Target, a PilZ domain-containing protein from unclassified Eubacteriales: MSEEKNNVENELVLDSTISTVILHIFKPSGEELNLSNKLDIEIQSITKHGIEFRTFFCLKKKMSFCFELVLNDEYKIVLVAEIADIIEEQDDYIYKCRYLHLSSMEESRINEYLGRHMVRKEG

Starting binder, a nanobody (VHH): QVQLQESGGGLVQAGGSLRLSCAASGNTFSIYFMGWYRQAPGKEREFVAAIVSNGITFYADSVKGRFTISRDNAKNTVYLQMNSLKPEDTAVYYCASNGNTYWGQGTQVTVSS

Structure prediction before any mutation:
């Protein structure tokens, strides 16, 4: 079997970021942070297992959040993810996040989205 | 539009239990988040518990282990089972949905010592 395919999780790197919003965010304790405004984020990559996003807000590992994702102009879904890793950049942060739990419907829609984008890249 | 209607509040002695319900009506296919918040006199509204459409739940530390949030998708209803109630749980409990865009009118829970 191909070693390269199994060693690194394949991800869809976006030509341009997807701007979206964190709707709810929770401390590791489970307590919801009271945000005065929705937190806008820029998604850098999407995989079957999570996302990477960029923001200037300082967040912490193990925070959980609900975010909105618009797939293929036709579907808007809300997903829950947890911050797993943080890359500090010069003026902002990149957060590596994993989905906490995908329903069968959410999993199917994400897989469909990824499959359509891979088809477009090959074709 | 979504309308939210709470029920199940009342007076209960410390150590007792209540089950709150929040029934959603209107454009319910758009609901992705249902949460419970509470406000005691002279205090700010605080988060209690939430359930997301994918089944993930969240709880405030003060209620973990005592409160359980659940939902019945067929009835578009979310429940908050409150056990081992304490006087400090006394508050008006509000149901909210979709980024706290829609709110119910609230239901009073009073826990006597």
């Amino acid at each position: 079997m191909s070693e390269e395919k199994n060693n690194v999780e394949n991800e869809l790197v976006l030509d341009s970021t997807i701007s979206t919003v964190i709707l709810h965010i929770f401390k590791p304790s489970g307590e919801e942070l009271n945000l005065s405004n929705k937190l806008d984020i820029e998604i850098q990559s999407i995989t079957k297992h999570g996302i990477e996003f960029r923001t200037f807000f300082c967040l912490k590992k193990k925070m959980s959040f609900c975010f909105e994702l618009v797939l293929n102009d036709e579907y808007k879904i809300v997903l829950v993810a947890e911050i797993a890793d943080i890359i500090e950049e010069q003026d902002d942060y990149i957060y590596k996040c994993r989905y906490l739990h995908l329903s069968s419907m959410e999993e199917s829609r994400i897989n469909e989205y990824l499959g359509r984008h891979m088809v477009r890249k090959e074709g | 539009q979504v309308q939210l209607q709470e029920s199940g509040g009342g007076l209960v002695q410390a150590g007792g239990s209540l089950r709150l319900s929040c029934a959603a009506s209107g454009n319910t296919f758009s609901i992705y988040f249902m949460g419970w918040y509470r406000q005691a006199p002279g205090k700010e509204r605080e988060f209690v518990a939430a359930i997301v459409s994918n089944g993930i739940t969240f709880y405030a530390d003060s209620v973990k282990g005592r409160f359980t949030i659940s939902r019945d998708n067929a009835k578009n209803t979310v429940y908050l089972q409150m056990n081992s109630l304490k006087p400090e749980d006394t508050a008006v409990y509000y149901c909210a949905s979709n980024g706290n865009t829609y709110w119910g009118q609230g239901t009073q829970v009073t826990v006597s010592s």

The site centers on target strands carrying L23, H24, F26, S64, V78 and V80, flanked by loop residues S29 to E32, L100 and H101. Numbering is sequential along each chain and follows no antibody scheme.

In the binder's CDR1, Y32 and F33 rest on the target strands, while CDR2 contributes V52, N54, I56 and F58. Framework residues Y37, F47, D61 and K64 meet the target's S29 to E32 loop, and G99 in CDR3 makes a backbone hydrogen bond to target H24. All interfaces here are computer models, and the effects on binding are predicted from them, not measured. Each step modifies the current lead, initially the starting design, and is compared with it.

Step 1 is V52->Y, at a CDR2 valine that sits against target V80. The variant scores far below the current lead. No reliable binding arrangement emerges, so its contacts are unknown, but a tyrosine ring may be too large for the space that valine fills.

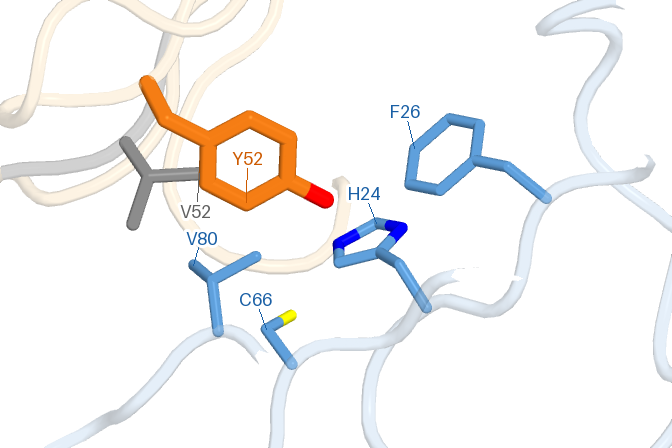
V52->Y near target H24, F26, C66 and V80, with the old side chain gray, the new one orange and target residues blue. Here and below, any dashes link polar atoms that lie close in one sampled model; the description keeps to bonds found in a majority of the models.

Step 2 is F33->Y + I56->V. Binder F33 lies against target H24, and binder I56 against target V80, L100 and H101. Predicted binding is much weaker, and the nanobody cannot be placed with confidence. The added hydroxyl, the lost methyl group or both could be responsible.

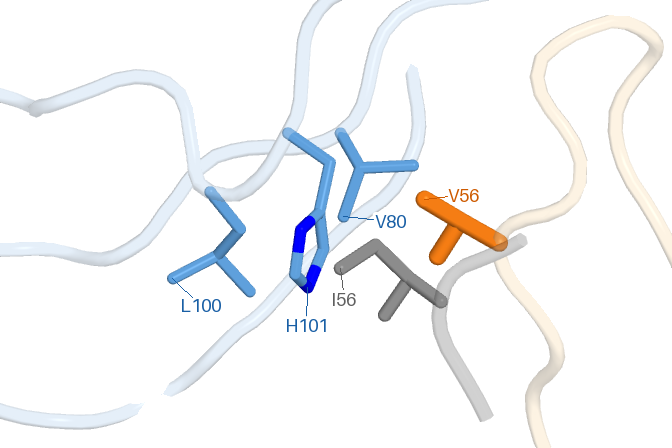
I56->V beside target V80, L100 and H101.

Step 3, N54->T + F58->H, alters two CDR2 residues. N54 hydrogen-bonds to the backbone of target H101, and F58 covers target F26, S64 and V80. The pair is strongly disfavored by the calculation and yields no dependable complex. Threonine may not reach the backbone, and histidine is polar for this largely nonpolar patch, but their effects cannot be separated.

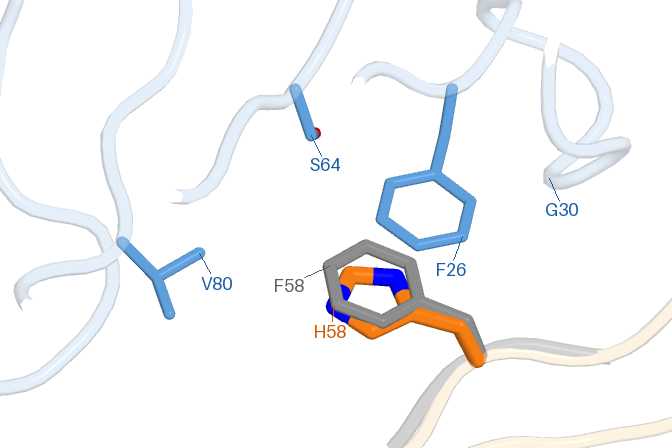
F58->H laid onto the earlier design's pose, with target F26, G30, S64 and V80.

Step 4, F33->G + F58->I, replaces the ring on target H24 and the ring on target F26, S64 and V80. Together the changes are expected to hurt considerably. The binder's position becomes uncertain, plausibly because so much flat contact surface is removed at once.

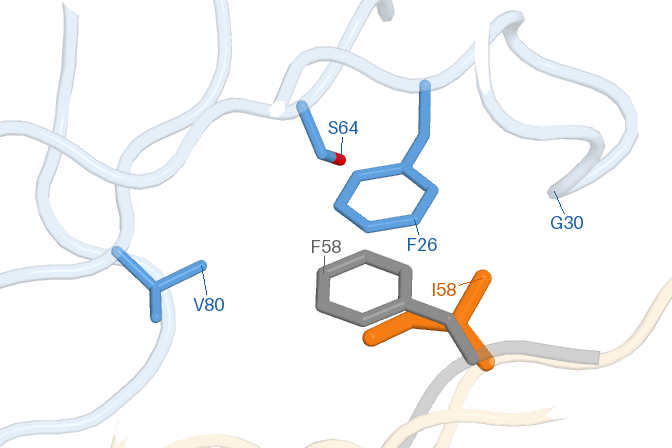
F58->I superimposed on the earlier design's pose, near target F26, G30, S64 and V80.

Step 5 is Y32->K + F33->Y in CDR1, where Y32 contacts target L23 and V78 and F33 contacts target H24. The combination is predicted to be very harmful, and no trustworthy interface is found. Lysine may be a poor partner for two aliphatic side chains, although the change at position 33 could explain the loss by itself.

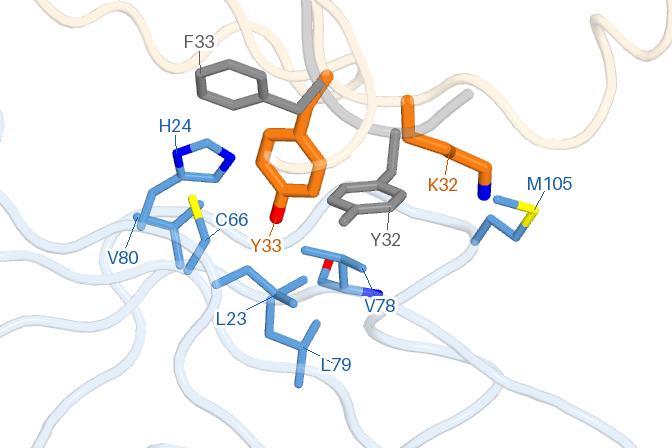
Y32->K + F33->Y laid onto the earlier design's pose, with target residues including L23, H24 and V78.

Step 6, N100->K, changes a CDR3 asparagine that only grazes target H24 and E32. The variant scores above the current lead and replaces it. The lysine forms a salt bridge with target E32, and the likely explanation is that a longer, positively charged side chain turns a marginal contact into a charge pair. Binder K100 is carried forward.

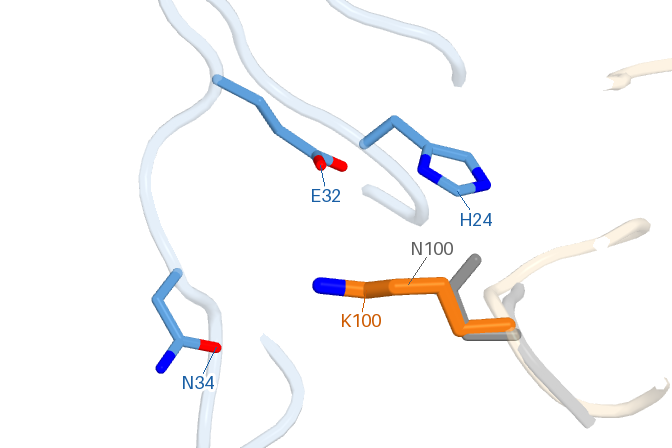
N100->K with target H24, E32 and N34.

Step 7 applies F33->Y alone, at the ring that meets target H24. Predicted binding is far weaker than for the current lead, with no well-defined placement. A single hydroxyl is thus enough to cause a large predicted loss, and it may have contributed in steps 2 and 5. It could crowd the interface or be buried without a good hydrogen-bond partner.

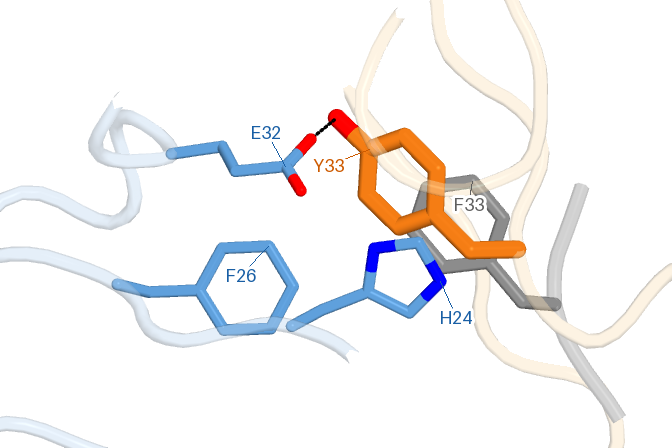
F33->Y beside target H24, F26 and E32.

Step 8 is F33->Y + N98->G. Both original residues touch target H24, F33 firmly and N98, in CDR3, only lightly. The variant scores far below the current lead and has no reliable docked structure. Whatever room or flexibility glycine adds, it does not make up for the tyrosine.

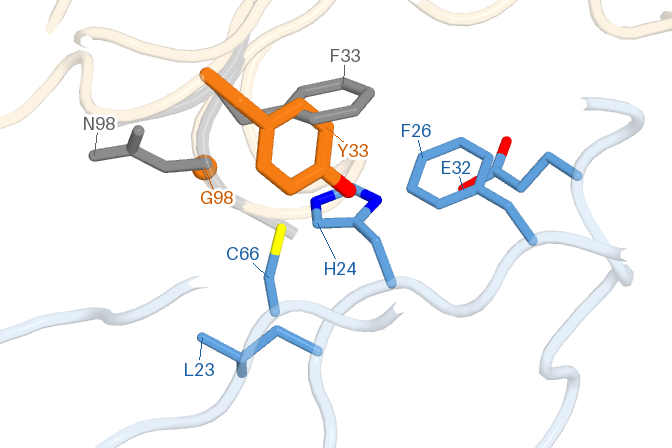
F33->Y + N98->G laid onto the earlier design's pose, with target L23, H24, F26, E32 and C66.

Step 9 is F58->L + Y59->E. In the current lead, F58 rests on target F26, G30 and S64, while Y59 brushes target S29, G30 and E31. The calculation strongly disfavors the pair and leaves the binding arrangement unresolved. Leucine lacks an aromatic face, and glutamate could be repelled by target E31; either might account for the result.

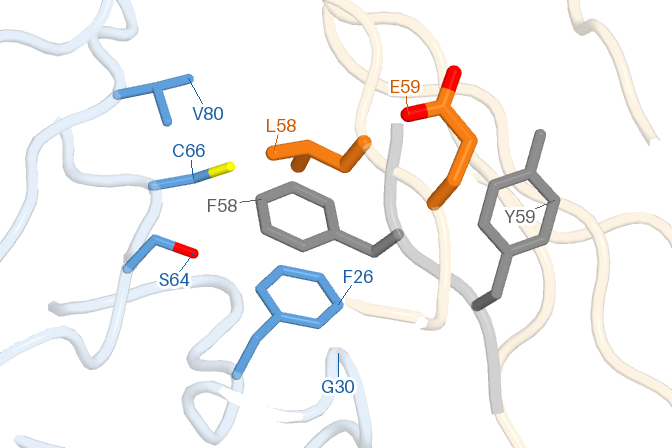
F58->L + Y59->E near target F26, G30, S64, C66 and V80.

Step 10 makes N98->G on its own, removing a side chain in slight contact with target H24. The change is predicted to be very harmful. The glycine just reaches target K38, and binder F29 gains contacts with target K76, I77 and V78. Meanwhile, binder N54 no longer lies against target H101, and binder G99 loses its hydrogen bond to target H24. This rearrangement suggests that N98 helps hold CDR3 in shape despite touching little of the target.

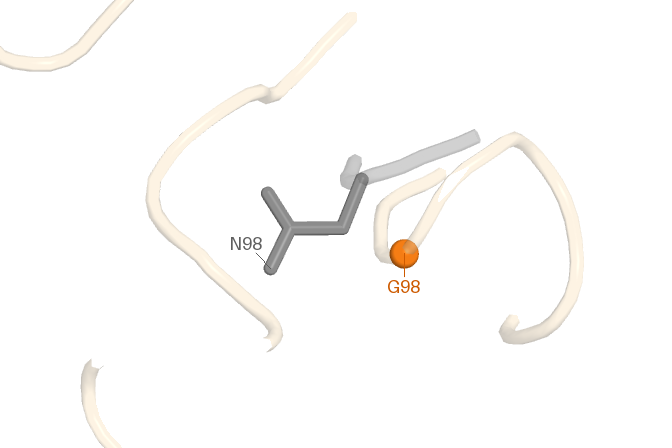
N98->G, with no target residue close enough to be drawn.

Step 11, I56->V + N98->G, shortens the side chain on target V80, L100 and H101 and removes the one near target H24. Predicted binding is much weaker. The valine only skims its three partners, and the glycine has no persistent contact. Binder F29 now meets target E68, K76 and I77, and the bond from binder G99 to target H24 is again lost. The resemblance to step 10 points to the glycine as the likely main cause.

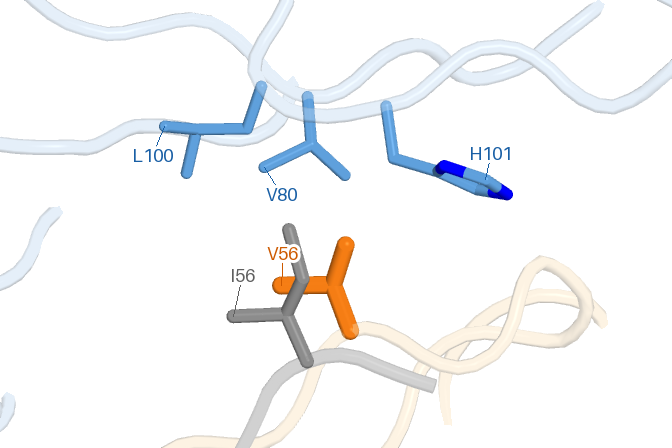
I56->V with target V80, L100 and H101.

Step 12, F33->S, puts a small polar residue in place of the ring on target H24. It scores far below the current lead, and no credible complex results. Since both serine and tyrosine are disfavored as single changes, this position appears to need the size and nonpolar character of phenylalanine.

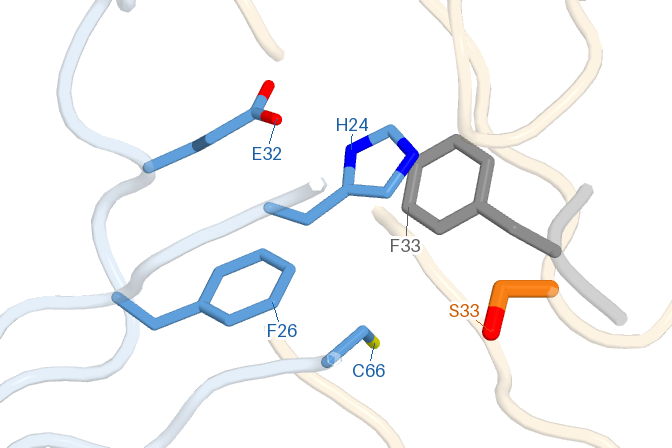
F33->S superimposed on the earlier design's pose, near target H24, F26, E32 and C66.

Step 13 is I56->V + G99->A. Binder I56 contacts target V80, L100 and H101, and binder G99 bonds through its backbone to target H24. The pair is favored by the calculation, and both changes join K100 in the current lead. Alanine keeps the backbone bond, while valine touches its partners only lightly. Elsewhere, binder F33 gains contact with target F26, and binder K100 adds a hydrogen bond to target N34. Alanine may steady CDR3 by restricting its backbone, but neither change is tested alone, so the gain belongs to the pair.

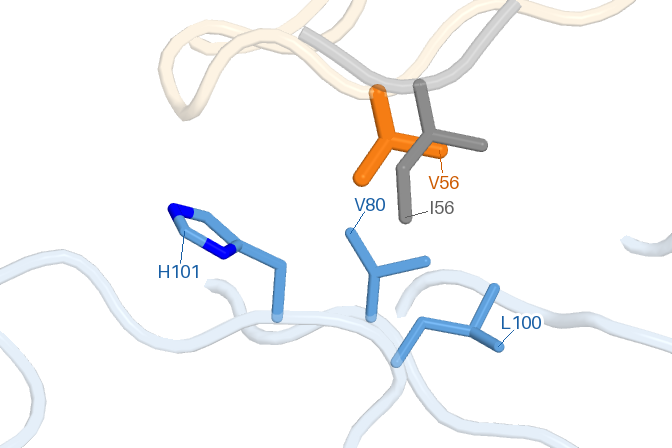
I56->V next to target V80, L100 and H101.

Step 14 is Y32->D + F33->Y. Binder Y32 lies on target L23 and V78, and F33 now spans target H24 and F26. The variant scores below the current lead. Aspartate retains only the contact with target V78, and tyrosine only that with target H24. The complex is still modelled with tyrosine at position 33, unlike before, but reduced nonpolar contact at either position could explain the decline.

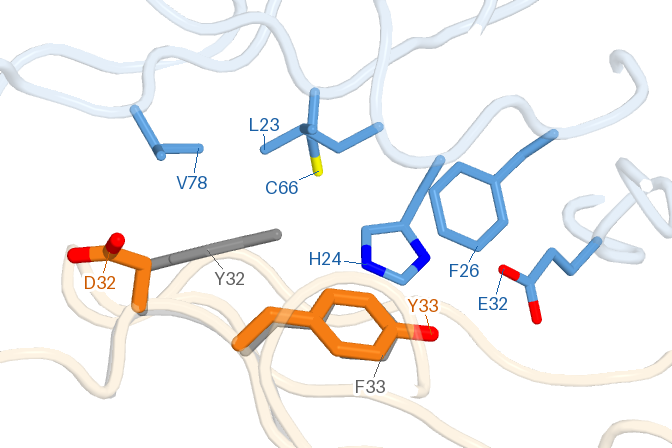
Y32->D + F33->Y with target residues including L23, H24, F26 and V78.

Step 15, F58->A, reduces the side chain against target F26 and S64 to a methyl group. It is expected to hurt greatly, and the binder has no clear position on the target. This single change suggests that the ring is an anchor, consistent with the paired changes that put histidine, isoleucine or leucine there.

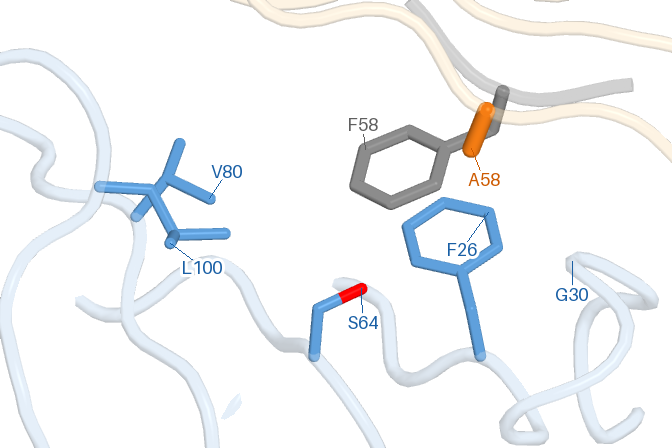
F58->A near target F26, G30, S64, V80 and L100.

Step 16 is Y32->S + K100->N. Binder Y32 contacts target L23 and V78, while K100 makes the salt bridge to target E32 and the hydrogen bond to target N34. Predicted binding is far weaker, with no dependable interface to inspect. Reversing step 6 probably costs something, and serine offers little nonpolar surface, but the share of each is unknown.

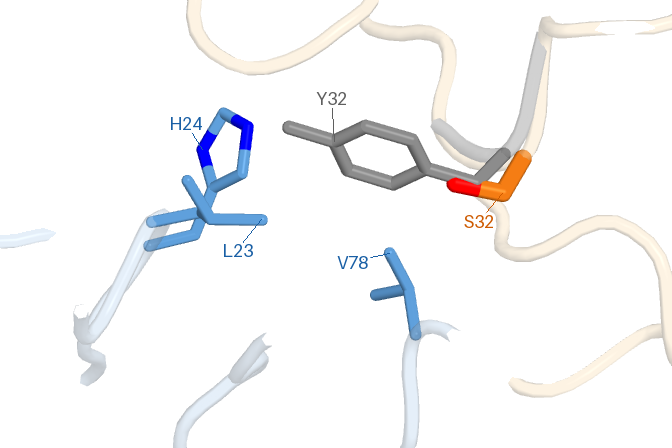
Y32->S laid onto the earlier design's pose, with target L23, H24 and V78.

The best design comes from step 13 and carries I56->V + G99->A + N100->K. It scores far above the starting design, and its interface is predicted with confidence.

Final sequence: QVQLQESGGGLVQAGGSLRLSCAASGNTFSIYFMGWYRQAPGKEREFVAAIVSNGVTFYADSVKGRFTISRDNAKNTVYLQMNSLKPEDTAVYYCASNAKTYWGQGTQVTVSS

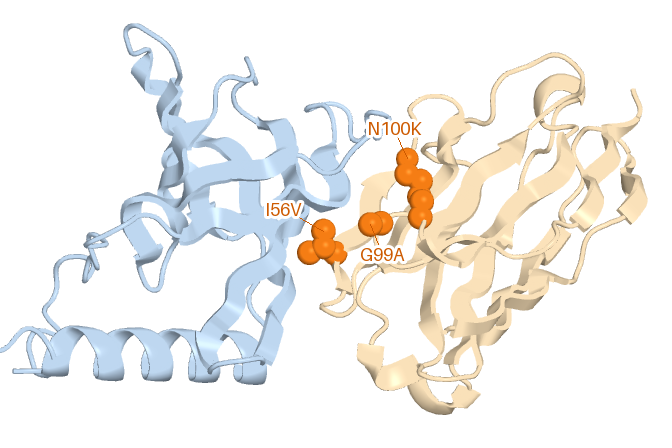
The whole final complex, with the target pale blue, the binder pale orange and the side chains that differ from the start as orange spheres.

The predictions favor a binder that covers this target's strands with closely fitting nonpolar side chains. The clearest preferences are phenylalanine at 33 against target H24 and F26, phenylalanine at 58 against target F26 and S64, and a compact residue such as valine at 52 against target V80. Tyrosine at 32 appears to suit target L23 and V78, although it is only ever replaced alongside another change.

Around this core, the predictions favor lysine at binder position 100, reaching target E32 and N34, and a CDR3 that keeps N98 and the backbone bond from position 99 to target H24. Alanine at 99 and valine at 56 are favored together. The best model also retains hydrogen bonds from binder Y37, N54, D61 and K64 to target E32, H101, E31 and S29, respectively, and binder F47 against target F26, E31 and E32, though none of these is tested alone.

The changes to avoid, on these predictions, are tyrosine or serine at 33, loss of the ring at 58, a bulky ring at 52, and glycine at 98, where even a residue with little direct contact appears to support the interface.